User: The target is succinate dehydrogenase assembly factor 2 from Alloalcanivorax: MTPPESLDIAEQKRRFHWQCRRGASEVEVVLNAYLERFFEVDDEQRRARFARLLECEDVDLLEWFTRRSEPEDPELRAFVAELLDRVAQKG
The starting binder is an antibody Fv, given as VH and then VL: VH: EVQLQQSGPELVKPGASVKMSCKASGYTFTDYSMHWNKQSHGKSLEWIGYIMTDLDLTGYNHKFKGKATLTVDKSSSTAYMDVRTLTSEDSAVYYCGREGPYGESYWGQGTTLTVSS VL: DVLMTQTPLSLPVSLGDQASISCRSSQTLLYKPGNNFLEWYLQKPGQSPKLLIYKGSNRASGVPDRFSGSGSGTDFTLKISRVEAEDLGVYYCFQSLHLPWTFGGGTKLEIK

Co-folded model of the target and the binder:
Amino acid sequence: MTPPESLDIAEQKRRFHWQCRRGASEVEVVLNAYLERFFEVDDEQRRARFARLLECEDVDLLEWFTRRSEPEDPELRAFVAELLDRVAQKG
Amino acid sequence: EVQLQQSGPELVKPGASVKMSCKASGYTFTDYSMHWNKQSHGKSLEWIGYIMTDLDLTGYNHKFKGKATLTVDKSSSTAYMDVRTLTSEDSAVYYCGREGPYGESYWGQGTTLTVSS
Amino acid sequence: DVLMTQTPLSLPVSLGDQASISCRSSQTLLYKPGNNFLEWYLQKPGQSPKLLIYKGSNRASGVPDRFSGSGSGTDFTLKISRVEAEDLGVYYCFQSLHLPWTFGGGTKLEIK
Repeated sequence: MTPPESLDIAEQKRRFHWQCRRGASEVEVVLNAYLERFFEVDDEQRRARFARLLECEDVDLLEWFTRRSEPEDPELRAFVAELLDRVAQKG
Repeated sequence: EVQLQQSGPELVKPGASVKMSCKASGYTFTDYSMHWNKQSHGKSLEWIGYIMTDLDLTGYNHKFKGKATLTVDKSSSTAYMDVRTLTSEDSAVYYCGREGPYGESYWGQGTTLTVSS
Repeated sequence: DVLMTQTPLSLPVSLGDQASISCRSSQTLLYKPGNNFLEWYLQKPGQSPKLLIYKGSNRASGVPDRFSGSGSGTDFTLKISRVEAEDLGVYYCFQSLHLPWTFGGGTKLEIK
């Protein structure tokens, strides 16, 4: 359930907090880290890719975040790789 | 070439704890999760958990929560597993393993733990 | 937890025979078309397990083509078209769709 793109960034962020709740707490930690640290400063393209990521099932997210597989879509694949690198860096 | 070198055999008393290691080489340690598995003598394997080495985040098999603790030291490319409150049922060979996309799978040689009364 | 049942428990063969090992799961391992979260491992005596098949039917790198995996959903089969001495050991199926991930009980491939 993706917030309308017409909402301002702060409103989108508040709505995405609900979508970051997941059955696997480690997946939730990764998603929340992006939302808190990068969502507001990233461009519209990256925010849209994050919205796509939030629509994915926990099975896929866990596989990708643990590096057991990769997204088939090249743009999502690049976004996930970047996401994990950015979240791993402190700051 | 990818190698996972595990620490040597352990002989310990019931009630103690043990911390075993798995040193990785031949790849970027933080690019992959590390998994741990247990094999009791003459029995099948049990998955213990994984640690996301880049994020220091863990997922555990509920059967091992509170029993096993997974950690990493990124500077030495080494994963650790601490097994606490040992009983004879913890006697097993313990394997670390690294998996990747497209059927990549590498296992350490195993660490034999013997808990003797 | 997902129960993984392997049959037979012991499979005696002569070298050169075909061998067939079954693995059944208590829940489906199919997630999206063609994506079965089922792996096969071989553990030779005194060694750690080695991946043979991933996603139900794909051979891991370096695995001879005499090994093939088939099946979908809850029923899976590992076949060895011509058993060689290096193939002897215990075969395990493993599912990675449902937490906690679980192994089958093993099938020992041994000489008659």
Every structure and every verdict we discuss comes from computation; none of it has been measured in a laboratory. Trial 1 makes two substitutions in VH, Y50V in CDR-H2 and G100L in CDR-H3. What do the old residues touch, and what happens?

Model: Counting straight along each chain, VH Y50 hydrogen-bonds to the target's E26 and also rests against E26, L62 and T66. VH G100 only grazes the target's R67 and R68. Against the parent, here the starting design, the modelled interface deteriorates badly, so the parent stays. The pose shifts: V50 has just slight contact with S25 and V29, and L100 grazes R68. VH S33 swaps its hydrogen bond to the T66 backbone for one to E26, VH M52 trades F65 for V30, and VL F37 loses E63. A likely factor is that valine is smaller than tyrosine and has no hydroxyl to bond with E26, though G100L changes at the same time.

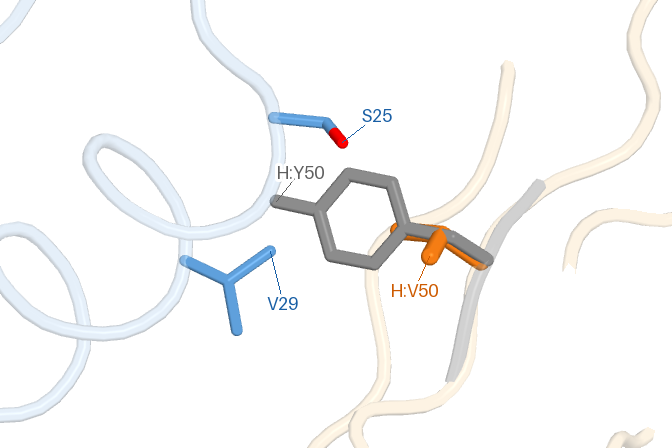
Close-up of VH Y50V near target residues S25 and V29, with the old binder laid onto the new pose; the old side chain is gray, the new one orange and the target's residues blue. Dashes in these pictures mark polar contacts in a single prediction; the text follows the consensus of the predictions, so the two can differ.

User: Trial 2 pairs L55K in CDR-H2 with P101M in CDR-H3, both in VH. What are those two doing beforehand?

Model: VH L55 sits against the target's V87 and A88, a nonpolar spot on a helix, while VH P101 rests on S69 and E70 in a loop. The double substitution is predicted to be strongly deleterious, and the parent is kept. The model gives no trustworthy placement for the variant, so there are no new contacts to read. Lysine's charge probably suits V87 and A88 less well than leucine's greasy side chain, but the share owed to P101M is unknown.

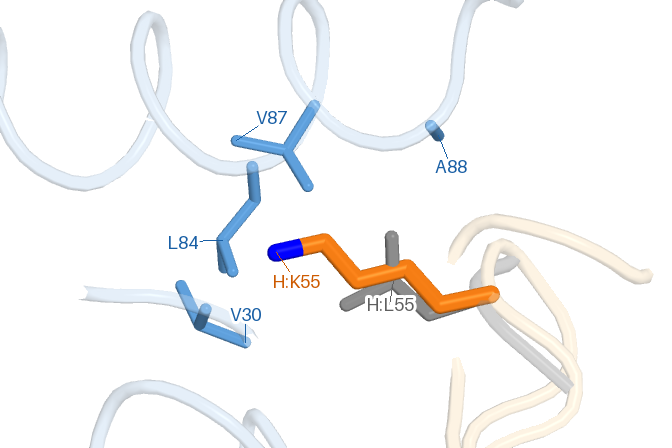
Close-up of VH L55K, with the variant laid onto the parent's pose, near target residues V30, L84, V87 and A88.

User: Trial 3 moves to VL: Y31R in CDR-L1 and L97E in CDR-L3. What does this side of the interface look like?

Model: VL Y31 lies against the target's E57, V59 and D60 and hydrogen-bonds to D60. VL L97 covers V59. With both substitutions in place, the variant comes out far behind in the prediction, and the parent is unchanged. Again no reliable pose emerges. One plausible problem is L97E, which puts a negative charge where leucine met a nonpolar valine, in a neighborhood that already holds acids. The trial cannot separate that from the loss of the tyrosine.

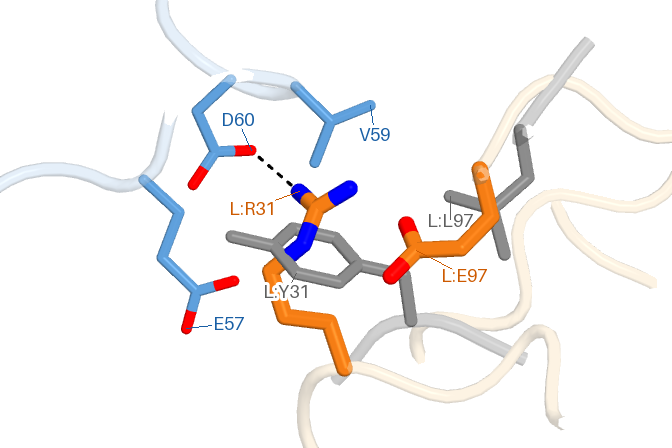
Close-up of VL Y31R and L97E near target residues E57, V59 and D60.

User: In trial 4, VH takes G100N and P101I, neighbors in CDR-H3. Does the loop accept them?

Model: G100 makes only glancing contact with the target's R67 and R68, and P101 rests on S69 and E70. The pair is expected to hurt a great deal, so the parent stands. The prediction does not settle on a binding arrangement, and the contacts alone don't say why. Both residues have unusual backbone behavior, glycine being flexible and proline rigid, so a changed loop shape is one possibility.

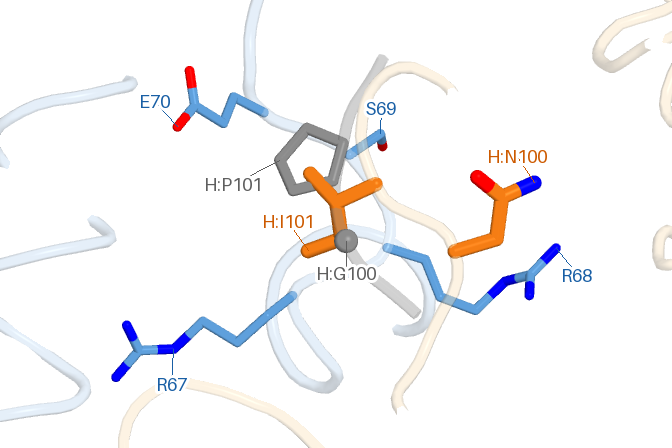
Close-up of VH G100N and P101I, with the variant laid onto the parent's pose, near target residues R67, R68, S69 and E70.

User: Trial 5 is in CDR-H1 of VH: T30A and S33F. What is at stake there?

Model: T30 merely brushes the target's R67. S33 does more, hydrogen-bonding to the backbone of T66 and resting on that same residue. The modelled interface deteriorates, plainly though less drastically than in the earlier trials, and the parent remains. A30 still brushes R67, while F33 lies on T66 and R68. Phenylalanine gains surface but cannot make serine's hydrogen bond, which may be the cost.

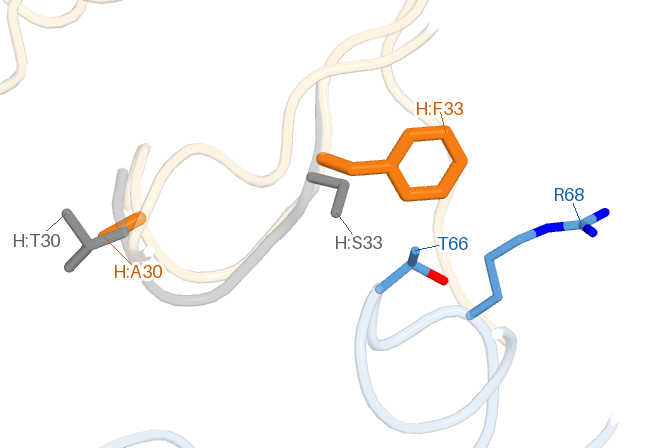
Close-up of VH T30A and S33F near target residues T66 and R68.

User: Trial 6 combines Y32R in CDR-H1 with G100Q in CDR-H3, both in VH. An arginine would sit close to the target's R67, wouldn't it?

Model: It would. Y32 itself only skims R67, and G100 skims R67 and R68. This variant comes out ahead in the prediction, by a plain margin, and becomes the new parent, carrying R32 and Q100 forward. The contacts don't explain the gain: R32 still just skims R67, a residue of like charge, and Q100 has no lasting contact with the target. Nor can the credit be divided between the two.

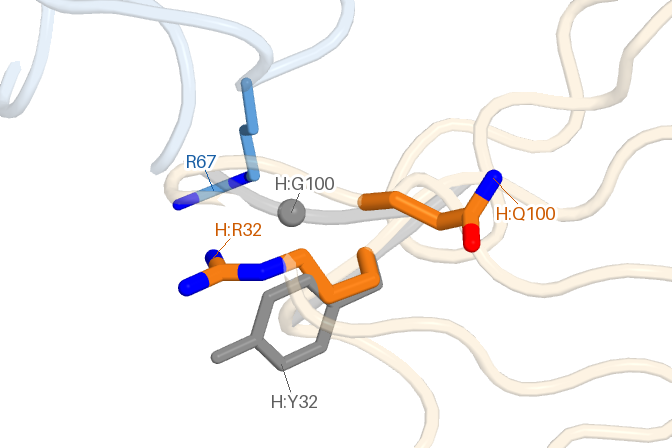
Close-up of VH Y32R and G100Q near target residue R67, with the old binder laid onto the new pose.

User: Trial 7 starts from that parent and makes VH M52Y in CDR-H2 with VL F37Q in CDR-L1. What do they replace?

Model: VH M52 nestles against the target's E26, F65 and T66, and VL F37 covers V59 and E63. Together the substitutions are predicted to be severely deleterious, and the parent carries on. No dependable pose is available. Glutamine is polar where phenylalanine offered an aromatic face to V59, a likely weakness, but M52Y may matter just as much.

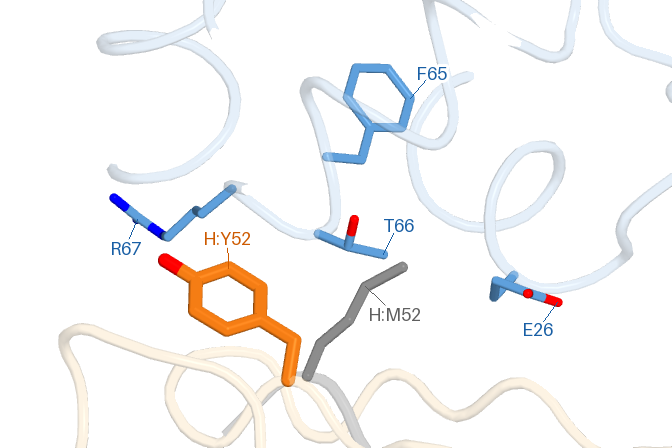
Close-up of VH M52Y, with the variant laid onto the parent's pose, near target residues E26, F65, T66 and R67.

User: Trial 8 has VH T58Y in CDR-H2 and VL W101Q in CDR-L3. Are these central contacts?

Model: Not by the look of the parent. VH T58 grazes the target's E26, and VL W101 has light contact with L62 and R68. Even so, the modelled interface deteriorates sharply, and the parent is retained. The variant's pose is too uncertain to interpret. Losing the large aromatic tryptophan could remove useful cover, yet such light contacts don't really account for so large a drop.

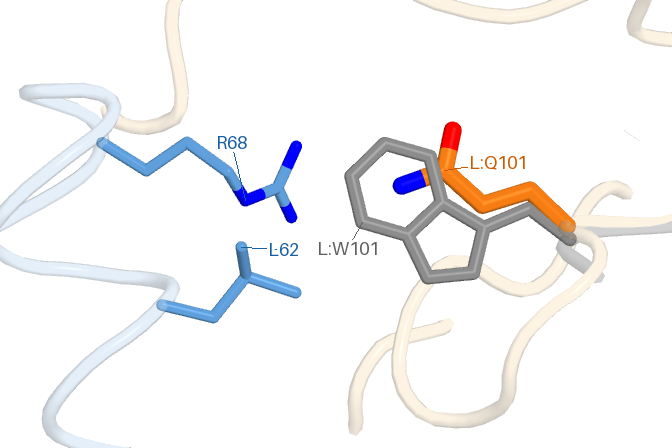
Close-up of VL W101Q, with the variant laid onto the parent's pose, near target residues L62 and R68.

User: Trial 9 enlarges two nonpolar residues, with VH L55F in CDR-H2 and VL F37W in CDR-L1. Is there room?

Model: VH L55 rests on the target's V87 and A88, and VL F37 on V59 and E63. The prediction puts this variant far behind the parent, which stays in place. With no credible pose to inspect, crowding is only a guess: both newcomers are bulkier, and either could be the one that doesn't fit.

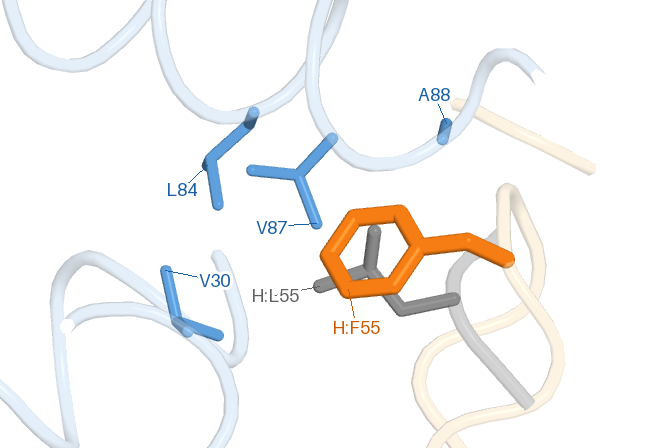
Close-up of VH L55F near target residues V30, L84, V87 and A88.

User: Trial 10 tries L55F again, this time with D31E in CDR-H1, so both changes are in VH. Does that tell us more?

Model: It does, because this time the contacts can be read. D31 barely meets the target's R67, and L55 has its usual place on V87 and A88. The pair is expected to hurt, clearly but not drastically, and the parent holds. E31 still barely meets R67, while F55 covers L84 as well as V87 and A88. More contact therefore comes with a poorer prediction, and the contacts don't show why.

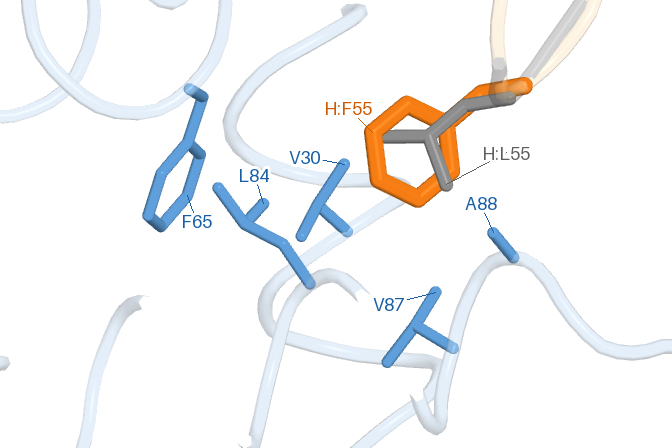
Close-up of VH L55F near target residues V30, F65, L84, V87 and A88.

User: For trial 11, VH L57F in CDR-H2 joins VL F37Y in CDR-L1. What do these side chains cover?

Model: VH L57 sits on the target's V29, and VL F37 spans V59 and E63. The combined change is predicted to be highly deleterious, leaving the parent as it was. The model commits to no clear pose. Phenylalanine is larger than leucine, and tyrosine adds a polar hydroxyl to the ring; either might be poorly accommodated, and nothing here tells them apart.

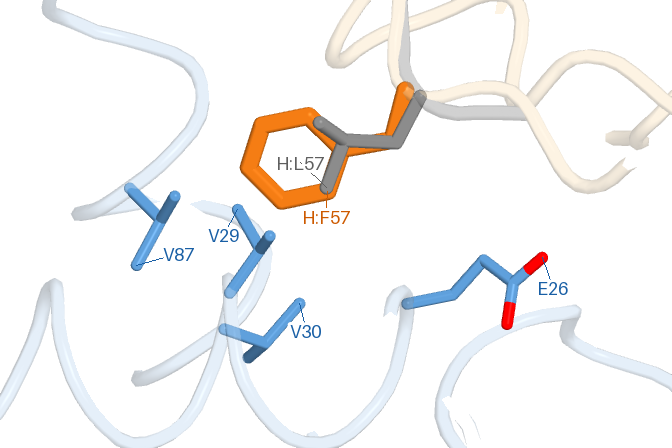
Close-up of VH L57F near target residues E26, V29, V30 and V87.

User: Trial 12 removes a single hydroxyl with VH Y50F in CDR-H2, and also makes VL Y31T in CDR-L1. How much rides on those tyrosines?

Model: VH Y50 hydrogen-bonds to the target's E26 and lies against E26, L62 and T66. VL Y31 hydrogen-bonds to D60 and covers E57, V59 and D60. Replacing both leaves the design far behind in the prediction, so the parent is kept. No firm pose results. Phenylalanine keeps the ring but cannot make the side-chain hydrogen bond to E26, and threonine gives up the ring at position 31. Both losses are plausible causes.

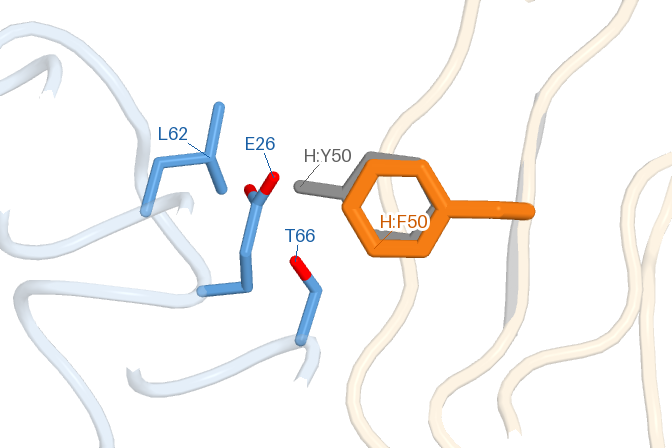
Close-up of VH Y50F, with the variant laid onto the parent's pose, near target residues E26, L62 and T66.

User: Trial 13 stays within CDR-L1 of VL, with K32Y and F37Y. Which contacts are exposed to change?

Model: K32 forms a salt bridge with the target's D60, and F37 rests on V59 and E63. The modelled interface deteriorates heavily, and the parent survives. Its contacts can't be traced in the variant, whose placement is unreliable. Tyrosine carries no positive charge to pair with D60, a reasonable explanation, though F37Y is present too.

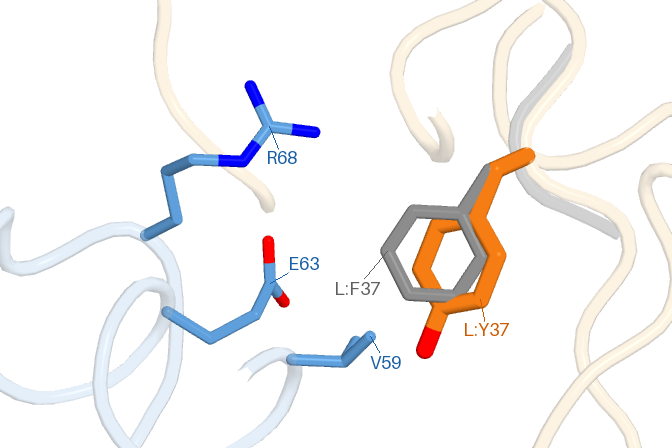
Close-up of VL F37Y, with the variant laid onto the parent's pose, near target residues V59, E63 and R68.

User: Trial 14 changes VH R32H in CDR-H1 and E99D in CDR-H3. Aspartate keeps the negative charge, so is it an even swap?

Model: E99 both touches the target's R68 and forms a salt bridge with it, while R32 only brushes R67. Despite the conserved charge, the pair is predicted to be strongly deleterious, and the parent stays. D99 still touches R68 but the salt bridge is gone, and H32 brushes R67 much as before. Aspartate's shorter side chain probably reaches R68 less well, although R32H may contribute.

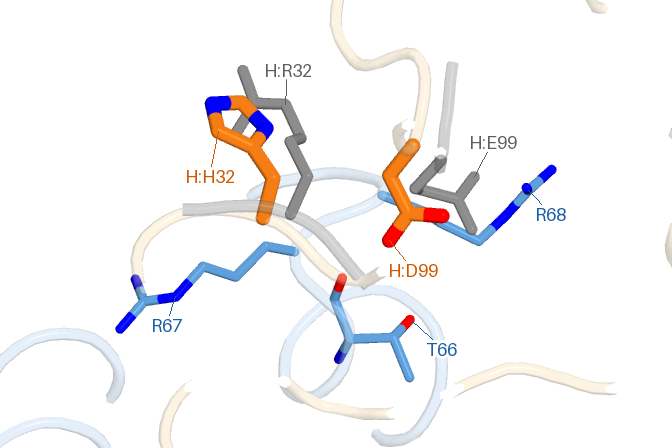
Close-up of VH R32H and E99D near target residues T66, R67 and R68.

User: In trial 15, VH S33N in CDR-H1 meets VL L97I in CDR-L3. Both look like mild swaps. Are they?

Model: VH S33 hydrogen-bonds to the backbone of the target's T66, and VL L97 covers V59. Mild or not, the two are expected to hurt badly, and the parent goes on unchanged. The variant yields no pose worth reading. Asparagine is polar but larger than serine, so it may not fit the same space; isoleucine differs from leucine mainly in shape. The trial can't assign the damage.

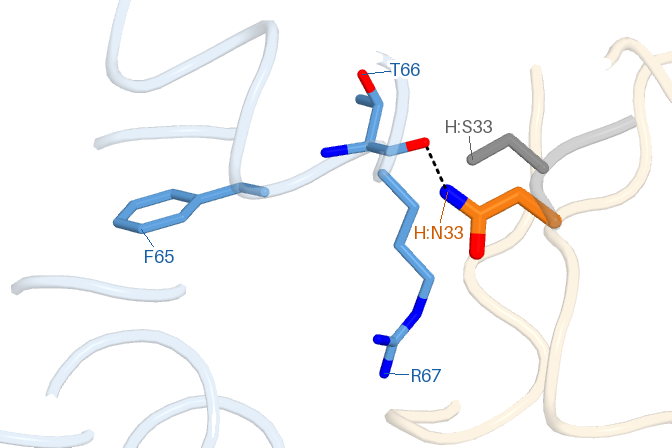
Close-up of VH S33N near target residues F65, T66 and R67.

User: Trial 16 goes the other way on size, with S33G alongside D31V, both in CDR-H1 of VH. What is lost?

Model: S33 supplies the hydrogen bond to the backbone of the target's T66, and D31 has slight contact with R67. The variant falls far behind in the prediction, and the parent is untouched. G33 has no lasting contact with the target, and V31 keeps the slight touch on R67. Glycine has no side chain to make serine's bond, the likeliest reason, while D31V also removes a negative charge near an arginine.

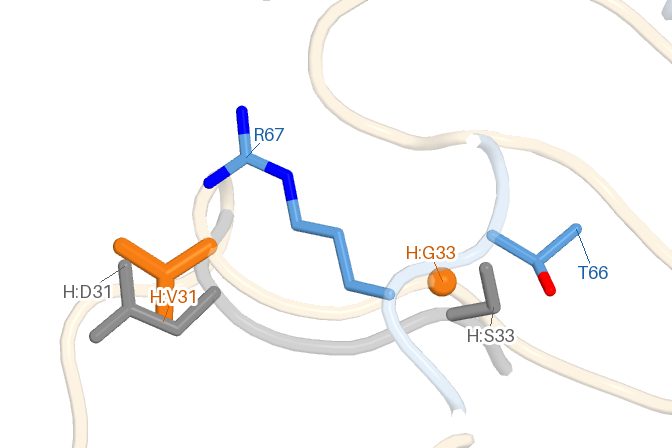
Close-up of VH D31V and S33G near target residues T66 and R67.

User: Trial 17 puts VH D54W in CDR-H2 together with VL S96E in CDR-L3. What do the originals contribute?

Model: VH D54 forms a salt bridge with the target's R67, and VL S96 hydrogen-bonds to R68. The modelled interface deteriorates greatly, and the parent remains. That happens despite new contacts: W54 covers T66, R67 and A88, E96 forms a salt bridge with R68, and the backbone of VH D31 hydrogen-bonds to R67. VH Y50 loses its contact with L62. Tryptophan has no charge to offer at position 54, which may count against it, but the contacts don't fully explain the result.

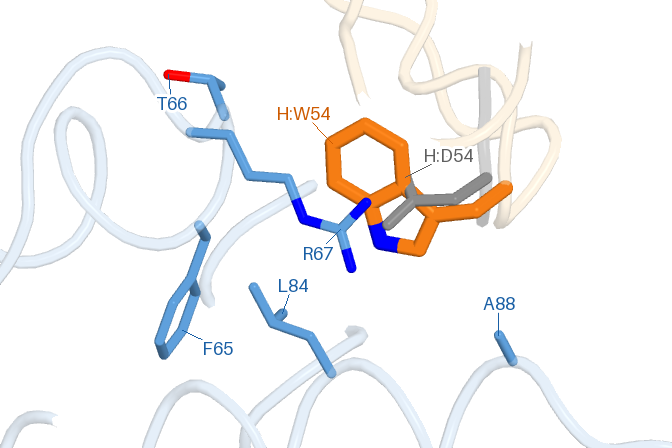
Close-up of VH D54W near target residues F65, T66, R67, L84 and A88.

User: Trial 18 reverses the charge at that position with D54K, and returns CDR-H3 to glycine with Q100G, both in VH. What does that do?

Model: D54 has its salt bridge with the target's R67, and Q100 has no lasting contact. The substitutions are predicted to be beneficial, by a plain margin, and the variant becomes the parent. K54 forms a salt bridge with D85 and lies along L84 and A88, while G100 grazes R67 and R68. Elsewhere in VH, S33 now rests on T66, P101 touches S69, and Y102 hydrogen-bonds to E70. Lysine's positive charge suits D85, a likely part of the gain, but Q100G shares the credit.

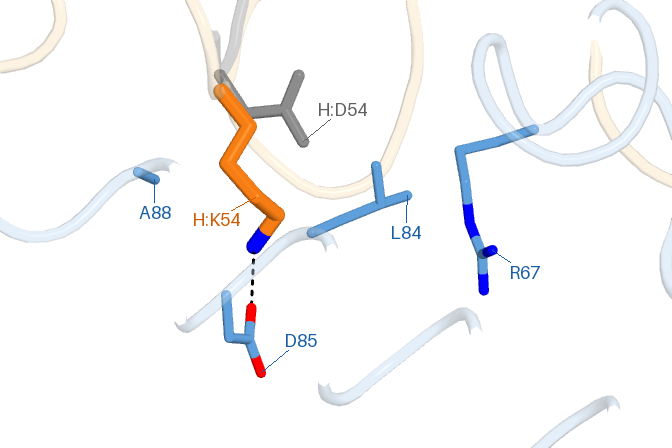
Close-up of VH D54K near target residues R67, L84, D85 and A88.

User: Where does that leave the best design overall?

Model: It is the trial 18 variant, which is predicted to be far better than the start. Because position 100 is glycine again, only Y32R and D54K, both in VH, separate the two.
The final VH and VL: VH: EVQLQQSGPELVKPGASVKMSCKASGYTFTDRSMHWNKQSHGKSLEWIGYIMTKLDLTGYNHKFKGKATLTVDKSSSTAYMDVRTLTSEDSAVYYCGREGPYGESYWGQGTTLTVSS VL: DVLMTQTPLSLPVSLGDQASISCRSSQTLLYKPGNNFLEWYLQKPGQSPKLLIYKGSNRASGVPDRFSGSGSGTDFTLKISRVEAEDLGVYYCFQSLHLPWTFGGGTKLEIK

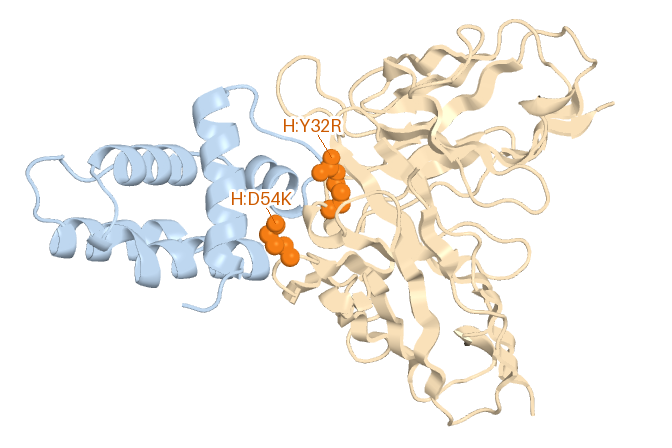
The whole final complex, with the target pale blue, the binder pale orange, and the side chains that differ from the start shown as orange spheres.

User: So what does this target want from a binder?

Model: The predictions favor a nonpolar and aromatic core with charges matched around it. In VH, Y50 should keep both its ring and its hydroxyl for E26, since valine and phenylalanine each appear only in losing variants. S33 is best left as a small residue that can bond to the T66 backbone; phenylalanine, asparagine and glycine all fall behind. L55 and L57 suit the nonpolar helix surface around V87, A88 and V29, and bulk isn't an upgrade: L55F loses twice, once even with added contact.

Charge needs the right partner. K54 pairs with D85, E99 with R68, and VL K32 with D60. Aspartate at VH 99 loses the salt bridge, and tyrosine at VL 32 cannot form one. In CDR-H3, P101 is worth keeping over methionine or isoleucine, and G100 is the safe choice, though glutamine there is tolerated beside Y32R.

In VL, Y31 and L97 serve the patch around V59 and D60, and F37 covers V59 and E63; glutamine, tryptophan and tyrosine all fail at 37. W101 near R68 also looks worth keeping.

Avoid swapping out these aromatics, placing a lone charge on a nonpolar patch, or counting contacts as proof of a better design. Most substitutions were tried in pairs, so the verdict on any single one stays tentative. Why R32 helps beside R67, if it does so by itself, is still unexplained.